The target is a TIGR01244 family phosphatase from Hyphomicrobiales, possibly one domain of a larger protein, and the binder is a nanobody.

Target sequence: MFFFRGSKPSIRKIDDRCSISGQIGVDDVKAIAEAGFKAIVCSRPDNEQSGQPAFADIAREARKHGLAAAHIPVSGFLTQSQAMRFRETMDAVDGPVLVYCLSGARAASLYSTYRK

Starting nanobody: QVQLVESGGGLVQAGDSLRLSCAASGRTSNTFDMAWFRQAPGKEREFVAAIRWVSGSTYYADSVRGRFTISKDNAKNTVNLRMNSLKSEDTAIYYCAASRLYTDPSPYNAELYDYWGQGTQVTVSS

The site on the target includes a strand running from A68 to H71, helical surface bearing F55, R63, R85, E88 and A92, and loop residues such as V93 and D94. Numbering is sequential along each chain, without an antibody scheme. All structures and binding effects described here come from computation, not experiment. Each step makes replacements in the template, the best design so far.

What do N30G, S57R and P107V do to the starting nanobody? The modelled interface improves greatly, and this design becomes the template. The start has no reliable placement on the target, whereas G30 in CDR1 now forms a backbone hydrogen bond with target A92. Glycine's flexibility may allow that approach. R57 in CDR2 and V107 in CDR3 make no lasting contact, but the three effects cannot be separated.

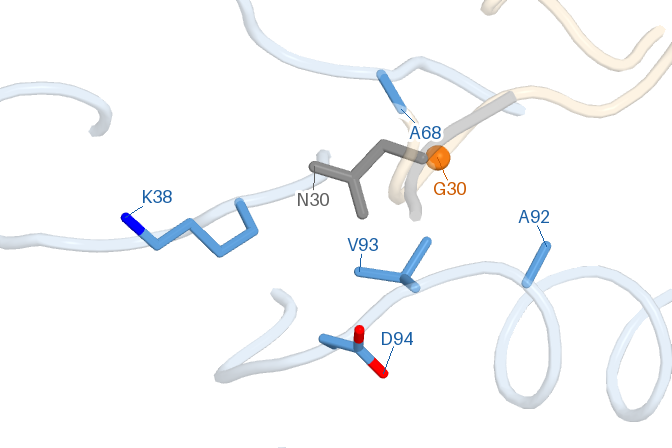
N30G near target A92, V93 and D94, with the old side chain gray, the new one orange and target residues blue. The close-ups each come from a single predicted structure, whose polar contacts are dashed; a bond that most other predictions lack is treated as absent in the text.

How do G30T, F32Y and D104N fare together? They rank far lower, and the model cannot place the binder with confidence. In the template, G30 bonds to target A92, F32 rests against target A68, T89, A92 and V93, and D104 forms a salt bridge with target R85. Restricting the backbone, adding a hydroxyl to a mostly nonpolar patch or removing the charge could each contribute.

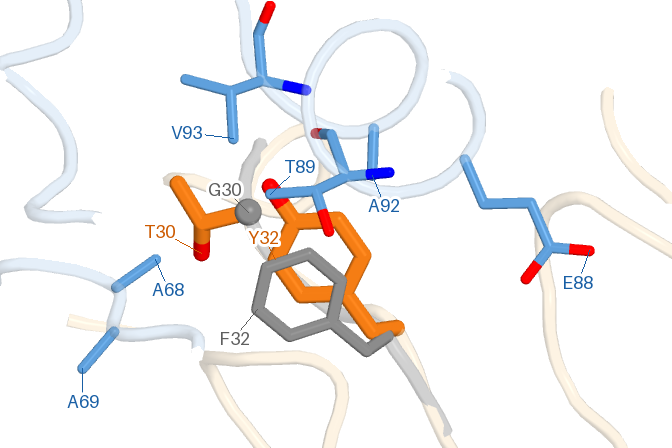
F32Y and G30T laid onto the template's pose, near target A68, T89, A92 and V93.

What happens with S29N in CDR1? It is predicted to boost binding and is carried forward. Like serine, asparagine lies against target D94 and hydrogen-bonds to its backbone, so the local contacts do not explain the gain. Elsewhere, binder Q1 bonds to the backbone of target R63 and binder R27 leaves the like charge of target K38, although D104 loses its salt bridge.

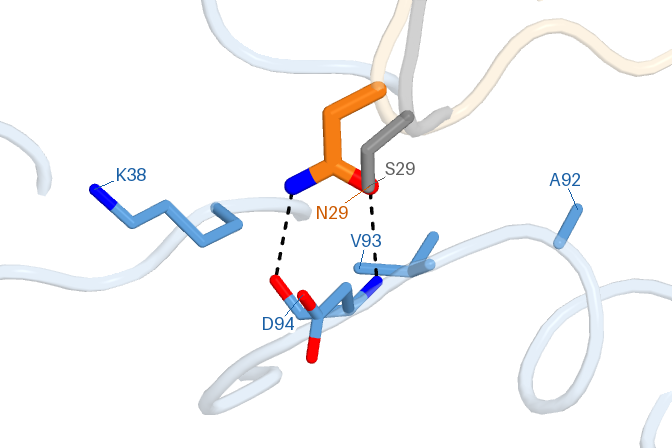
S29N near target K38, V93 and D94.

Does D104Q in CDR3 make a difference? The ranking is essentially unchanged, and the template stays. Aspartate now only grazes target R85, as does glutamine, which suggests that the charge contributes little in this template.

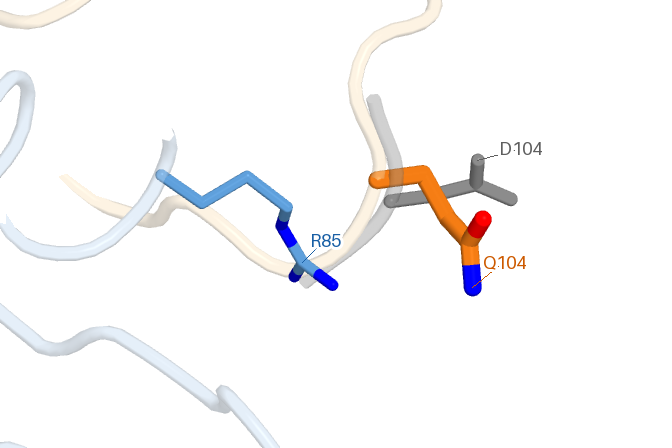
D104Q beside target R85.

What about L101F, Y102P and T103D in CDR3? The modelled interface deteriorates sharply, leaving no dependable pose. In the template, L101 touches target F55 and A69, T103 touches F55, and Y102 pairs its backbone with target A69 and H71. Proline lacks the amide hydrogen used in such pairing, a plausible cause, though the larger ring at 101 and the charge at 103 may share the blame.

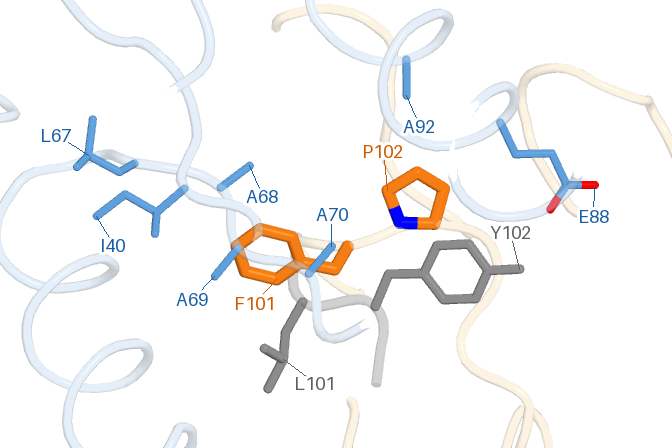
L101F and Y102P laid onto the template's pose, near target A68, A69 and A70.

How does L101I do alone? It ranks about level with the template and is not kept. Isoleucine retains target F55 and trades A69 for A59, apparently an even exchange between nonpolar side chains of equal size. Salt bridges appear from binder D104 to target R85 and from binder D114 to target R63, without a net benefit.

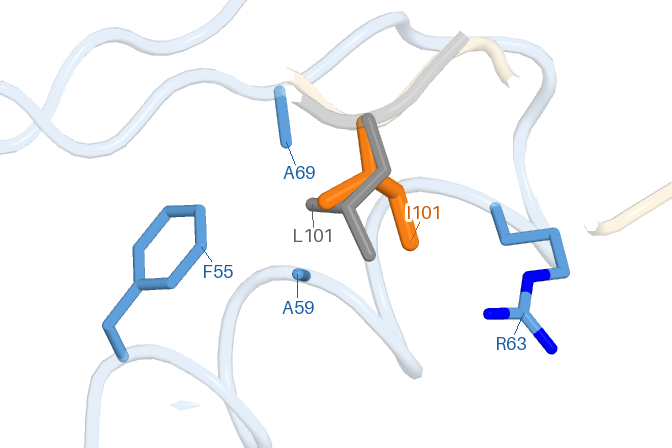
L101I among target F55, A59, R63 and A69.

What follows from Y113K in CDR3? The modelled interaction gets stronger, and K113 joins the template. Tyrosine has no stable target contact and lysine merely brushes target R63, so the effect is probably indirect. Binder N29 gains contact with target V93, while V54 meets target E88 and S55 hydrogen-bonds to it. Meanwhile, binder R52 loses its salt bridge to E88, and Q1 and D114 lose hydrogen bonds to R63.

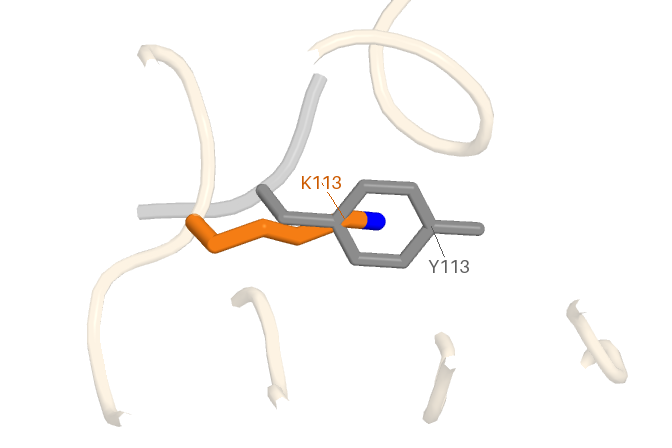
Y113K, with no target residue close enough to be drawn.

What is the effect of L101F, Y102F and L112T? The combination is expected to reduce affinity greatly. F102 keeps the backbone pairing and touches target A70 and R85, but loses tyrosine's hydrogen bond to E88 and its packing against E88 and T89. F101 leaves target F55 for A59 and R63 while keeping A69, and T112 gives up leucine's faint contact with R63. The missing hydroxyl is one likely cost, though it is not tested alone, and a restored salt bridge from binder R52 to E88 does not compensate.

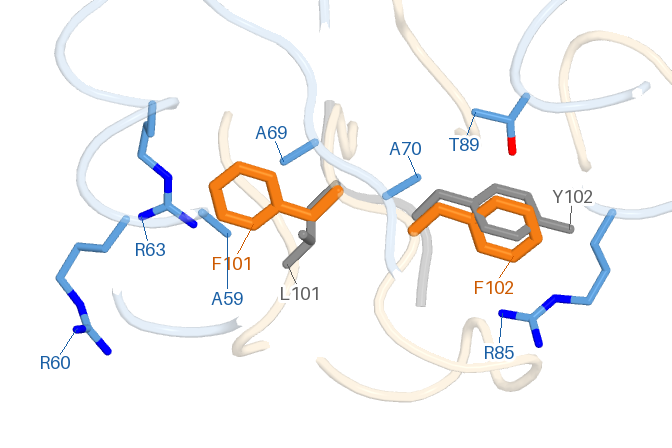
Y102F and L101F near target R63, A69, A70, R85 and T89.

And L101W on its own? The design ranks far lower, with no trustworthy pose. Leucine fits against target F55 and A69, and tryptophan is probably too bulky for that space beside the paired strands. Excess bulk would also fit the poor results of both combinations containing F101.

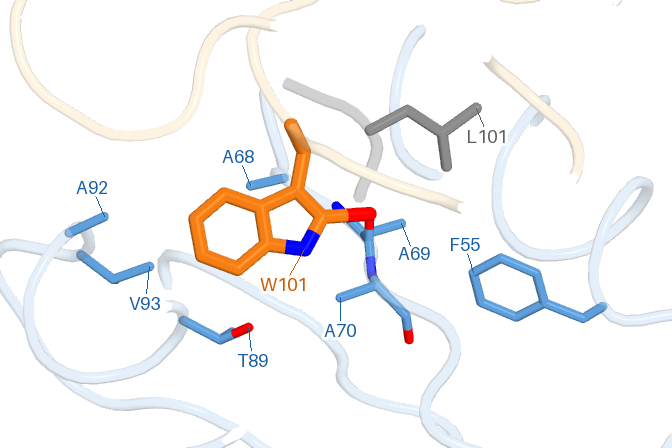
L101W near target F55, A68, A69 and A70.

How does the interface respond to R52T in CDR2? The modelled interaction gets much weaker. Arginine lies along target E88, which the short threonine scarcely reaches, and binder Y102 loses contact with target T89. Even without a salt bridge in this template, arginine's length and positive charge seem to suit this acidic spot.

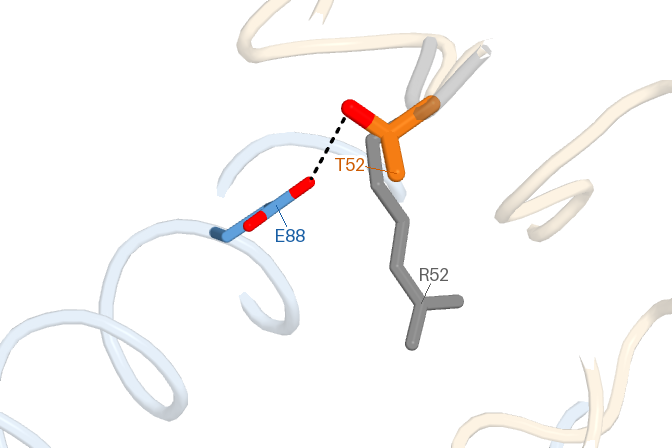
R52T beside target E88.

Where do T31L, L101V and K113M leave the design? They are predicted to diminish binding substantially. Positions 31 and 113 remain only marginally in touch with target A92 and R63, respectively. The smaller V101 meets R63 in place of F55 and A69. Binder R52 and V54 lose their packing against target E88, although S55 gains some, and binder R100 loses a hydrogen bond to the backbone of target G66. No single replacement can be blamed.

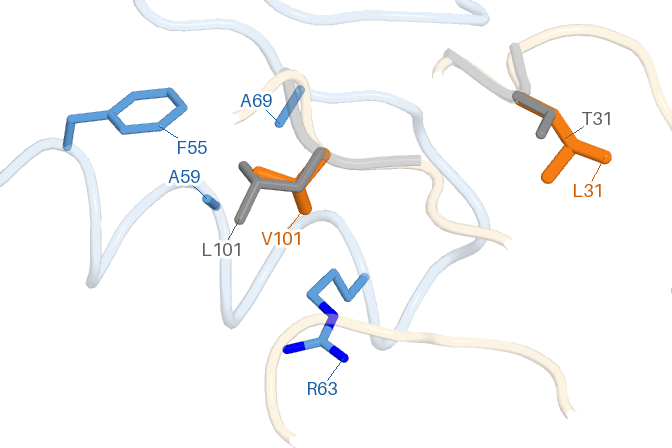
L101V and T31L, with target F55, A59, R63 and A69.

What comes of T31I, L101I and P105D? The design ranks higher, and all three enter the template. Like threonine, I31 only skims target A92, and position 105 in CDR3 has no persistent contact before or after. I101 exchanges target F55 and A69 for R63. Binder E111 gains a backbone hydrogen bond to R63, while R100 loses its bond to G66. L101I alone is neutral in an earlier template, and these contacts do not reveal which replacement helps.

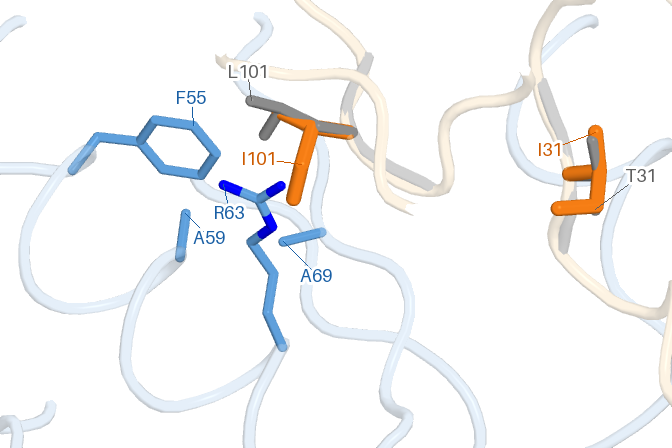
L101I and T31I, with target F55, A59, R63 and A69.

What does Y102V do? The modelled interface deteriorates. Valine preserves the backbone pairing with target A69 and H71 and the contact with A70, but loses R85, E88 and T89, including the hydrogen bond to E88. New contacts from binder I101 to target A59 and from L112 to R63 do not make up for this. Tyrosine's value appears to lie in reaching from the target's strand to its helix.

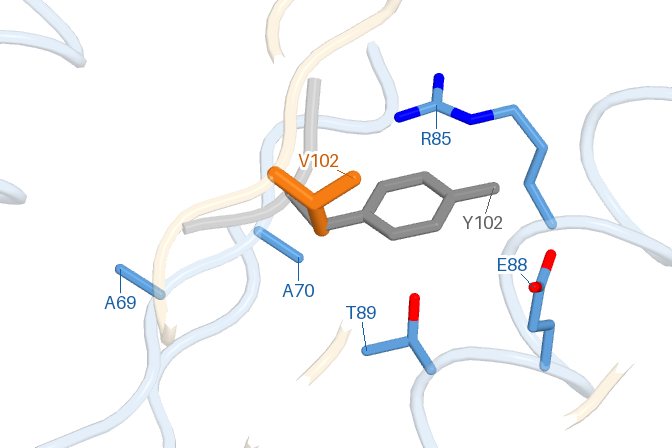
Y102V near target A69, A70, R85, E88 and T89.

How do G30D, I31T and F32L in CDR1 turn out? They rank far lower, and no convincing pose remains. I31T restores a residue tolerated earlier, so suspicion falls more on losing glycine at the backbone bond to target A92, or on shrinking the side chain that covers target A68, T89, A92 and V93. Neither change is isolated.

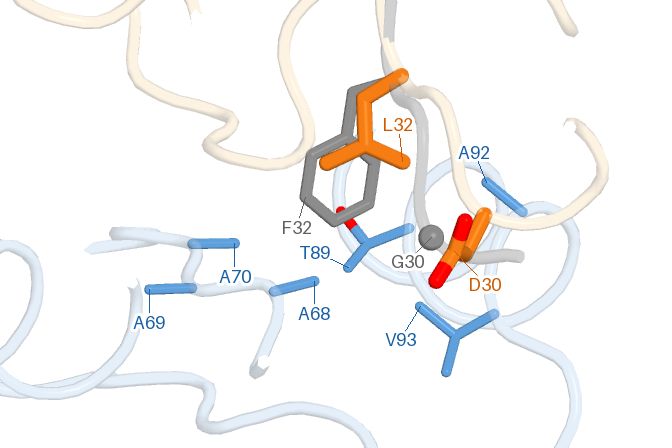
F32L and G30D near target A68, T89, A92 and V93.

What results from F32Q, V54Y and R100M? Together they are expected to reduce affinity. Polar Q32 keeps only target T89 from phenylalanine's patch, and Y54 keeps target D91 but loses E88 and A92. Like arginine, M100 touches target A68 and pairs its backbone with A69. Binder N29 and Y102 lose contact with target V93 and T89, respectively, while S55 settles against E88. Lost packing at 32 and 54 is a plausible explanation.

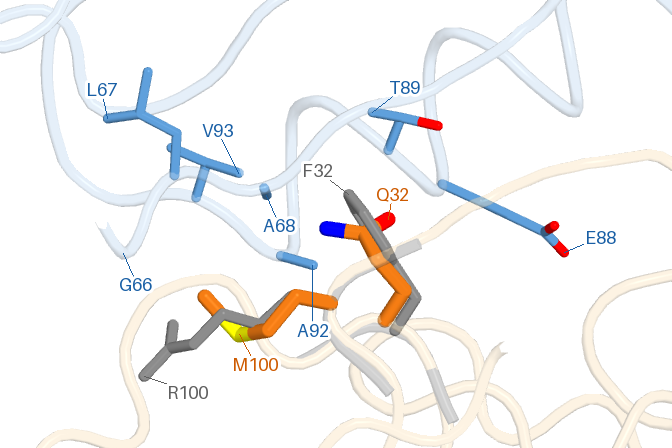
F32Q and R100M near target A68, T89, A92 and V93.

The best design overall carries S29N, N30G, T31I, S57R, L101I, P105D, P107V and Y113K. It ranks far higher than the start and has a confidently predicted interface.

Final nanobody: QVQLVESGGGLVQAGDSLRLSCAASGRTNGIFDMAWFRQAPGKEREFVAAIRWVSGRTYYADSVRGRFTISKDNAKNTVNLRMNSLKSEDTAIYYCAASRIYTDDSVYNAELKDYWGQGTQVTVSS

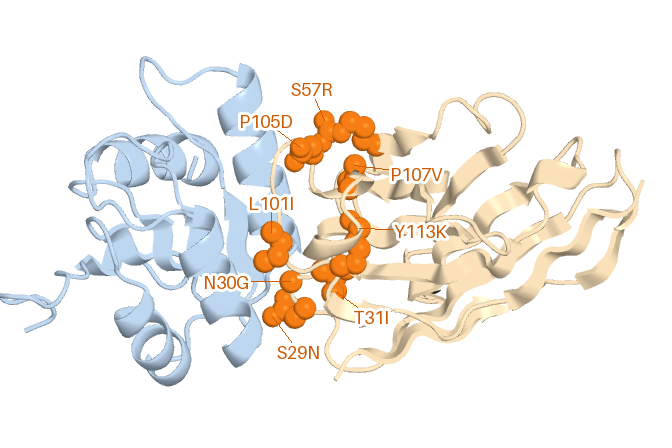
The final complex, with the target pale blue, the binder pale orange and side chains that differ from the start as orange spheres.

For this target, the predictions favor a CDR3 whose backbone at 100 and 102 pairs with target A69 and H71. Position 102 suits tyrosine, which also reaches the helix and hydrogen-bonds to E88, and position 101 suits a medium aliphatic side chain, leucine or isoleucine. Around target E88, the favored binder residues are a long, positive R52, a compact V54 and a hydrogen-bonding S55. In CDR1, they are N29 against D94, G30 against A92 and F32 over the mostly nonpolar patch, although the evidence for 30, 32 and 54 comes only from combined replacements.

K113 is favored despite little direct contact. The final model has salt bridges from binder D104 to target R85 and from D114 to R63, but these come and go without tracking the ranking. The predictions argue against tryptophan at 101 and short side chains at 52 or 102, and less directly against phenylalanine at 101, proline at 102 and replacing G30 or F32.